User: How does this minibinder sit on its target, a circadian clock KaiB family protein from Chromatiaceae?

Target: MERIHSESSVVQELVIQLYIAGDSEQNQAVCQRVSEFIEAALRAPYRLDIIDVLDQPDLADLAHVLVTPTLVVRTADSERRLVGDLSDAVRFQFVLSTVGMGEE

Starting binder: NKLLKILKSKGLTKEEKKKLIKEVVEKYKYDLKEKYEGFKGESPEDIIKFFYNQLKTMDDDQLEFFERRLIRFLEEQQ

Here is the predicted structure of the unmutated complex.
């Protein structure tokens, strides 16, 4: 056993941001569908932030969001985006697999 | 940039703005693909279809936000 450094390795929480515009029933359905896809695809801790670009346009500007809905999936060393049709589970799973898979 | 100047001009109707935005999307589809990582691997036709579909469903506030963002995008392309 080599010297073990007790400097903690912080468990990285996957940060997922969903940018929407407004509080319509259609957007509520998008949020619910995204939550369901994440729960089906991830076995690791994550945080889902929902950003309404009408309430926080500067945050959307900083994130370079052009249209809604936009999903941004981020770790410390990578970022992936899914723009447009967030109802496609295959694309959703692919995005999550390209960001969250460093294991096994 | 001619499209940028026209899009920023005053007196455009909503329909005229949508037509100009469609022209911008068609002309800059590869640059839009480059800016959005979620579009990597997508065909230019799918990108155009996506933006056309977004224009169909946008309310007035969404359209104003999208137009402002697209104007900034065009300014960054110069």
């Amino acid at each position: 056993m080599e010297r073990i450094h007790s400097e903690s390795s912080v468990v990285q929480e996957l940060v997922i941001q969903l940018y929407i515009a407004g509080d319509s029933e259609q957007n509520q359905a998008v949020c619910q569908r995204v939550s369901e896809f994440i729960e089906a695809a991830l076995r690791a801790p994550y945080r889902l932030d929902i950003i309404d670009v009408l309430d926080q346009p500067d945050l959307a500007d900083l994130a370079h969001v052009l249209v809604t809905p936009t999903l941004v999936v981020r770790t410390a060393d990578s970022e992936r985006r899914l723009v447009g049709d967030l109802s496609d589970a295959v694309r959703f799973q692919f995005v999550l697999s390209t960001v969250g898979m460093g294991e096994e | 940039n001619k499209l940028l100047k026209i899009l920023k001009s005053k007196g455009l109707t909503k329909e005229e703005k949508k037509k100009l935005i469609k022209e911008v999307v068609e002309k800059y589809k590869y640059d839009l693909k480059e800016k959005y990582e979620g579009f990597k691997g997508e065909s230019p036709e799918d990108i155009i279809k996506f933006f056309y579909n977004q224009l169909k469903t946008m309310d007035d506030d969404q359209l104003e936000f999208f137009e402002r963002r697209l104007i900034r995008f065009l300014e960054e392309q110069q």

Reply: The structures and outcomes here are model predictions, so experiments might show something different. In binder helix 4, Phe65 rests against target Val53, Pro57 and Ala60, while Arg69 pairs with target Asp61 and hydrogen-bonds to the target's Val65 backbone. Binder Tyr36 covers target Leu66, and Phe50, Phe51 and Phe66 gather around target Val67.

User: In helix 4, binder Asp61 lies against target Leu54, and Arg72 grazes target Asp61. Does the D61E/R72A variant hold on more tightly?

Reply: Seemingly not; its predicted grip stays similar. Glu61 still meets target Leu54, and Ala72 makes no lasting contact, suggesting that the arginine contributes little here. The starting binder remains the working design.

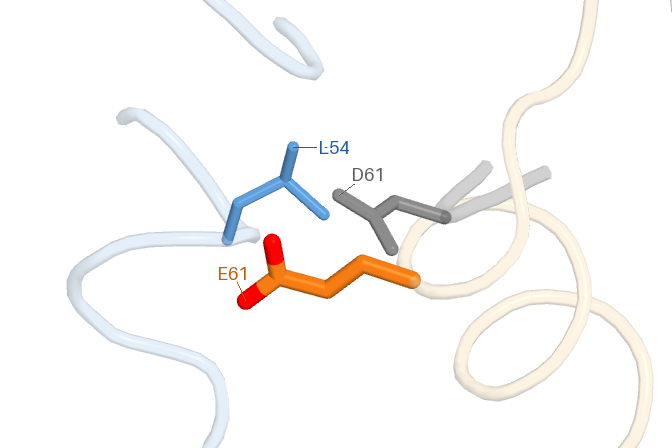
D61E beside target Leu54, with the old side chain gray, the new one orange and target residues blue. Each close-up shows one of several predicted models, with close polar atoms joined by dashes; the discussion ignores those that don't recur across predictions.

User: How does D61N, at that same spot by target Leu54, alter recognition?

Reply: Predicted recognition improves, and the edit stays. Asn61 also reaches target Ala21, binder Tyr36 gains target Val65, and binder Gln62 bonds to the target's Thr68 backbone. An uncharged amide may suit these nonpolar neighbours, though that is tentative.

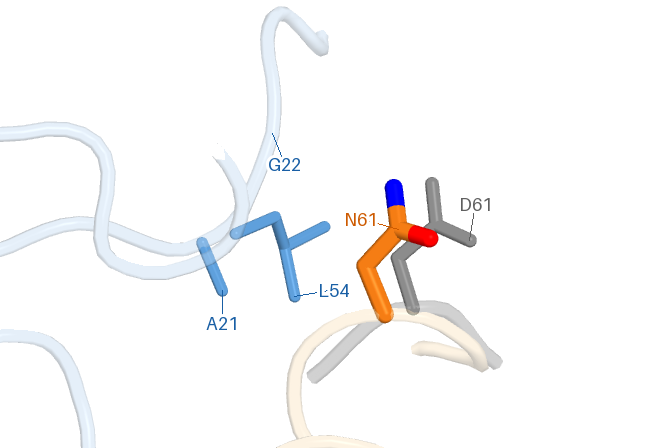
D61N near target Ala21, Gly22 and Leu54, with the old binder laid onto the new pose.

User: Binder Lys29 in helix 2 has no regular contact; Arg69 meets target Asp61 and Leu66. Would K29G/R69Q lose grip?

Reply: No, its predicted grip tightens, and both edits carry forward. Gln69 stays against target Leu66 and hydrogen-bonds to target Asp61 and the Val65 backbone. An amide seems to fit this partly polar spot, but Gly29, though off the interface, could also matter.

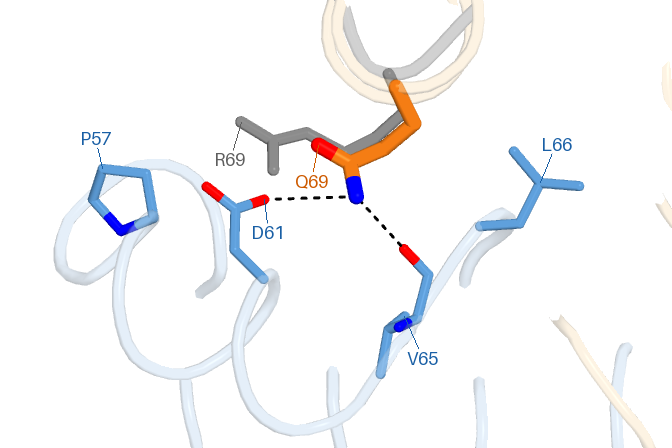
R69Q among target Pro57, Asp61, Val65 and Leu66.

User: Binder loop residue Tyr36 covers target His64, Val65 and Leu66. Phe65 now touches target Val53, Ala60, Val65, Leu66 and Thr68. How does Y36W/F65I fare?

Reply: Far worse in the prediction, so it is dropped. Trp36 bonds to the target's His64 backbone, but Ile65 reaches only target Val53 and Leu54, and binder Gln69 loses its bond to target Asp61. Isoleucine probably underfills the ring's space, although either edit could be responsible.

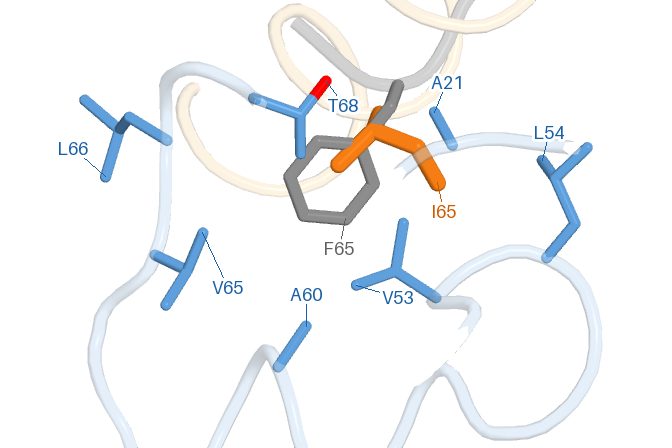
F65I with target Val53, Leu54, Ala60, Val65, Leu66 and Thr68.

User: In helix 4, binder Glu64 brushes target Leu54, and Leu70 brushes target Leu66. Is E64K/L70R neutral?

Reply: No, it is predicted to be very detrimental and is discarded. No reliable bound arrangement emerges, so contacts cannot explain the loss.

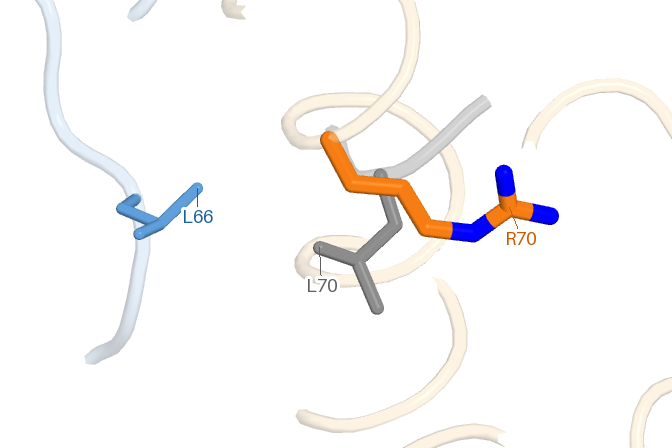
L70R near target Leu66.

User: Binder Lys10 sits in a loop off the interface, while Gln54 in helix 3 skims target Val67 and Gly84. Does K10P/Q54M hold on more tightly?

Reply: Seemingly yes, by prediction, and it becomes the working design. Met54 settles against both target residues, and binder Phe65 gains target Val67. Methionine plausibly suits this greasy patch, though Pro10 might help from a distance by stiffening its loop.

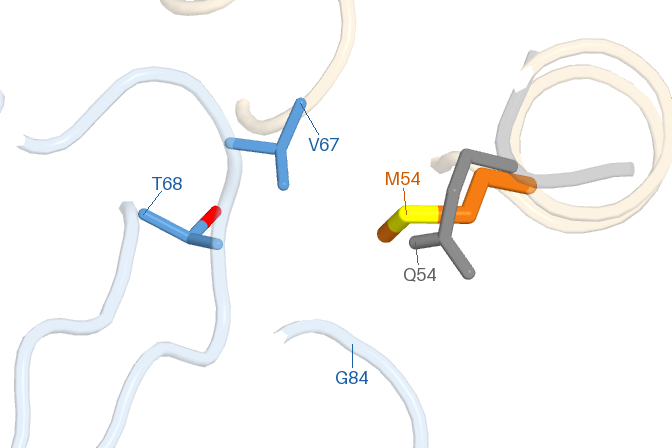
Q54M beside target Val67, Thr68 and Gly84.

User: Binder loop residue Phe39 touches target Leu66 and Val83, and Phe65 lies in its hydrophobic patch. How does F39Y/F65L alter recognition?

Reply: Predicted recognition worsens, so neither edit stays. Tyr39 loses steady contact, and Leu65 gives up target Ala60, Val65 and Thr68. Binder Gln69 also loses its backbone bond. A new salt bridge from binder Arg68 to target Asp58 apparently cannot compensate.

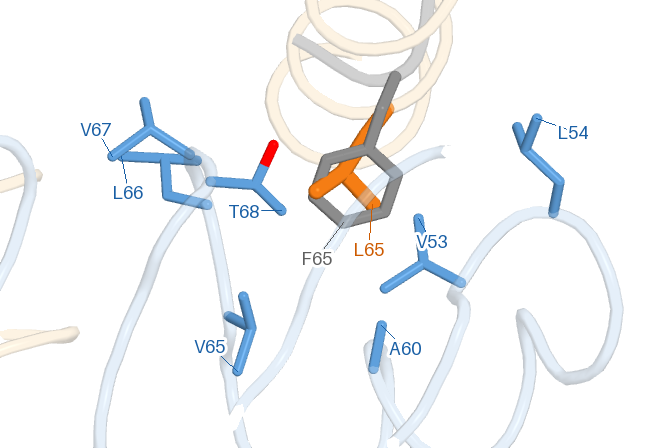
F65L amid target Val53, Ala60, Val65, Leu66, Val67 and Thr68.

User: Binder Glu64 grazes target Leu54, and Gln69 bonds to target Asp61 and Val65. Would E64D/Q69L lose grip?

Reply: Yes, its predicted grip loosens greatly, and it is set aside. Asp64 still grazes target Leu54, while Leu69 keeps only target Leu66, and binder Phe39 loses its contacts. Leucine's side chain cannot hydrogen-bond, a likely but unisolated cause.

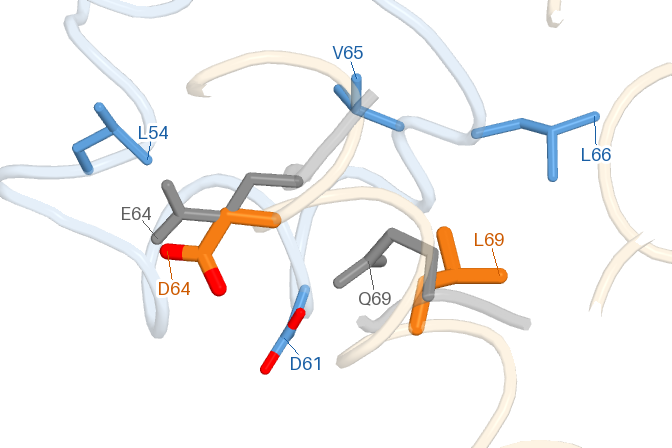
Q69L and E64D with target Leu54, Asp61, Val65 and Leu66.

User: How does F65L fare alone, replacing the ring that spans target Val53, Ala60 and Val65 through Thr68?

Reply: Far worse than the working design, as modelled, so Phe65 stays. Leu65 misses target Ala60 and Val65, suggesting that this patch needs the broad ring as well as hydrophobicity. The contacts don't explain why the loss is milder alongside F39Y.

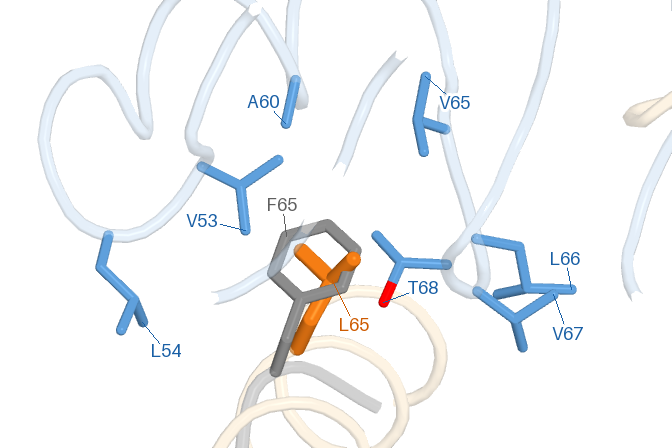
F65L with target Val53, Ala60, Val65, Leu66, Val67 and Thr68.

User: Binder Met54 rests on target Val67 and Gly84, and Leu70 lightly touches target Leu66. Is M54Q/L70P neutral?

Reply: No, the predicted harm is large, and it is dropped. Gln54 bonds to the target's Thr68 backbone and Pro70 meets target Leu66, but the binder shifts and its Tyr36 loses target Val65 and Leu66. Proline may distort helix 4, and losing methionine may add to the cost.

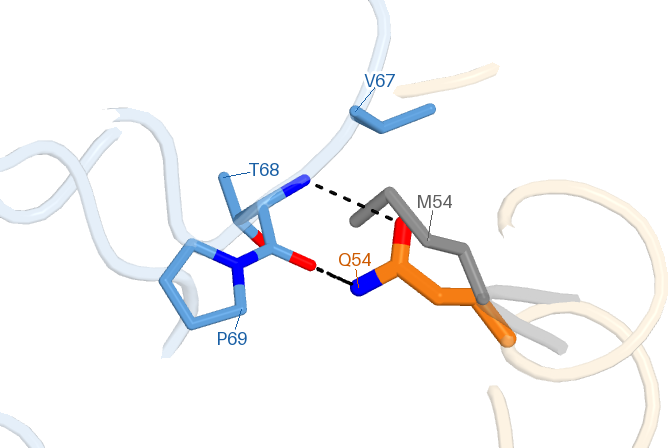
M54Q near target Val67, Thr68 and Pro69, with the old binder laid onto the new pose.

User: Binder Leu3 in helix 1 lacks a target partner, while Asn61 meets target Ala21 and Leu54. Does L3K/N61D hold on more tightly?

Reply: Seemingly not; predicted grip is similar, and the working design stands. Lys3 stays off the interface, and binder Asp61 keeps both neighbours. This weakens the idea that charge explains the earlier gain from Asn61.

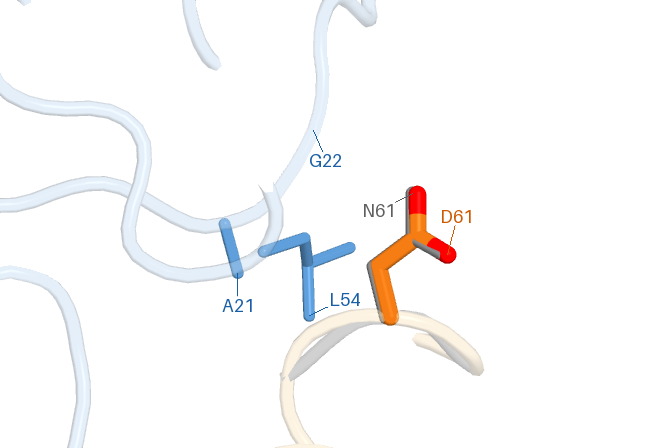
N61D beside target Ala21, Gly22 and Leu54.

User: Binder Tyr36 covers target His64 through Leu66, and Phe51 in helix 3 touches target Leu66. How does Y36W/F51W alter recognition?

Reply: Predicted recognition worsens sharply, so both are discarded. Trp36 adds a bond to the target's His64 backbone and Trp51 adds target Val67, yet binder Phe39 loses target Leu66 and Val83. The larger rings may crowd it out.

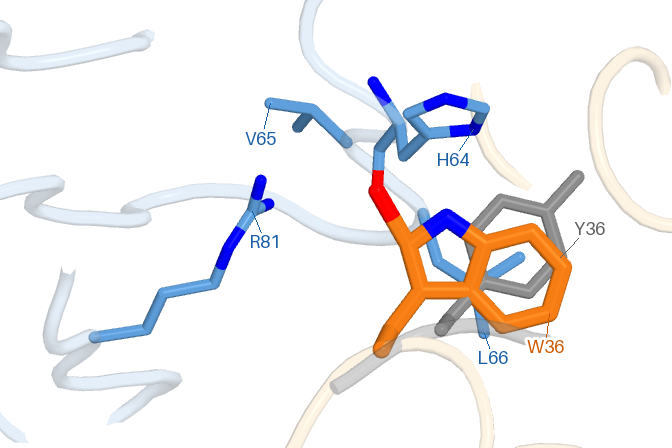
Y36W with target His64, Val65, Leu66 and Arg81.

User: Binder Phe50 in helix 3 leans on target Val83. Would F50Y lose grip?

Reply: No, its predicted grip stays about the same, and the edit is not adopted. Tyr50 only skims target Val83, and binder Met54 loses target Gly84, so those contacts seem to contribute little.

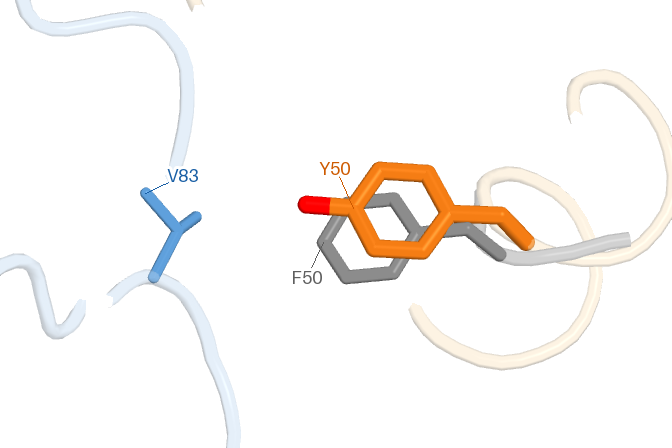
F50Y beside target Val83.

User: How does F39V fare, replacing the binder ring against target Leu66 and Val83?

Reply: About equally in the prediction, leaving the working design unchanged. Val39 has no lasting target contact, so this ring appears dispensable. Its lost contacts are therefore a weak explanation for the earlier setbacks.

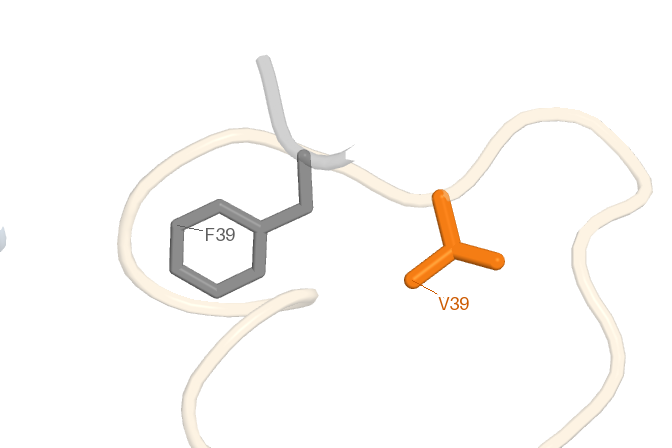
F39V, with the old binder laid onto the new pose and no target residue close enough to draw.

User: Is E64R/Q69L neutral, given binder Glu64's light touch on target Leu54 and Gln69's bonds to target Asp61 and Val65?

Reply: No, it is predicted to be very detrimental and is not kept. Arg64 just grazes target Leu54, and Leu69 again loses the hydrogen bonds. Similar losses with opposite charges at binder position 64 point toward Leu69, although both variants also remove Glu64.

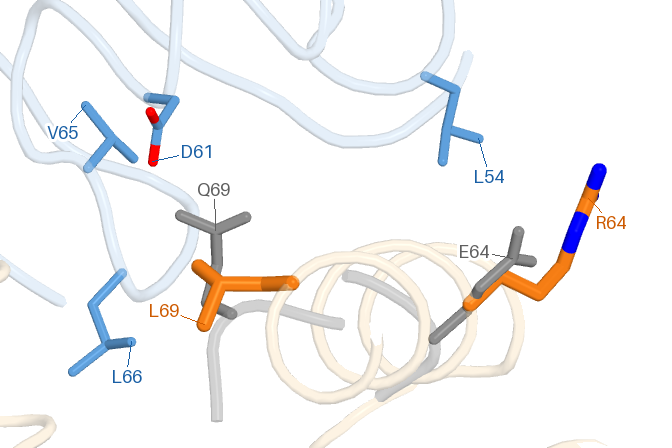
Q69L and E64R with target Leu54, Asp61, Val65 and Leu66.

User: Binder loop residue Lys40 sits near the similarly charged target Arg91, and Phe50 touches target Val83. Does K40E/F50M hold on more tightly?

Reply: Seemingly yes; the prediction improves, and both edits are kept. Glu40 forms a salt bridge with target Arg91, Met50 leaves the interface, and binder Phe39 gains target Val67. Turning repulsion into attraction is the likely reason, though the edits are not separated.

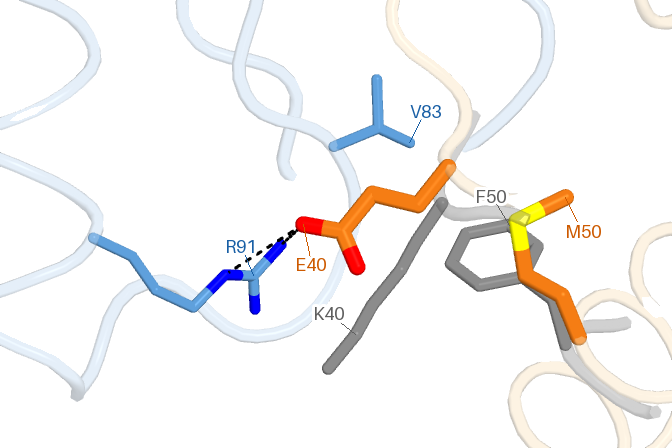
K40E and F50M with target Val83 and Arg91.

User: Which design is best overall, and what does this target want?

Reply: The best carries K10P/K29G/K40E/F50M/Q54M/D61N/R69Q and is predicted to bind far better than the start.

Final binder: NKLLKILKSPGLTKEEKKKLIKEVVEKYGYDLKEKYEGFEGESPEDIIKMFYNMLKTMDDNQLEFFERQLIRFLEEQQ

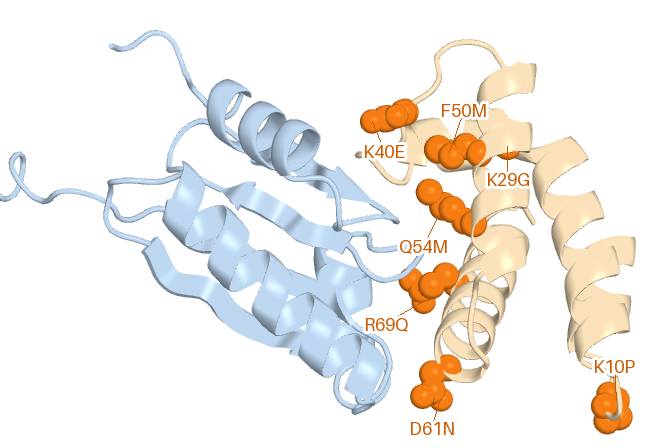
The final complex, with the target pale blue, the binder pale orange and side chains that differ from the start as orange spheres.

The predictions favor hydrophobic cover over the target loop around Val65, Leu66 and Val67. Binder Phe65 has the clearest support, with Tyr36, Phe51, Met54 and Phe66 alongside it. Around that core, they favor a hydrogen-bonding glutamine at binder position 69, facing target Asp61 and the Val65 backbone, and an acidic side chain at 40, facing target Arg91. Both preferences come from paired edits. Binder positions 39 and 50 look tolerant, and 61 accepts asparagine or an acid.

The predictions argue against replacing the binder's Phe65 with a smaller aliphatic side chain. With less certainty, because these edits never appear alone, they also disfavor leucine at 69, tryptophan at 36 or 51, arginine or proline at 70, and replacing Glu64.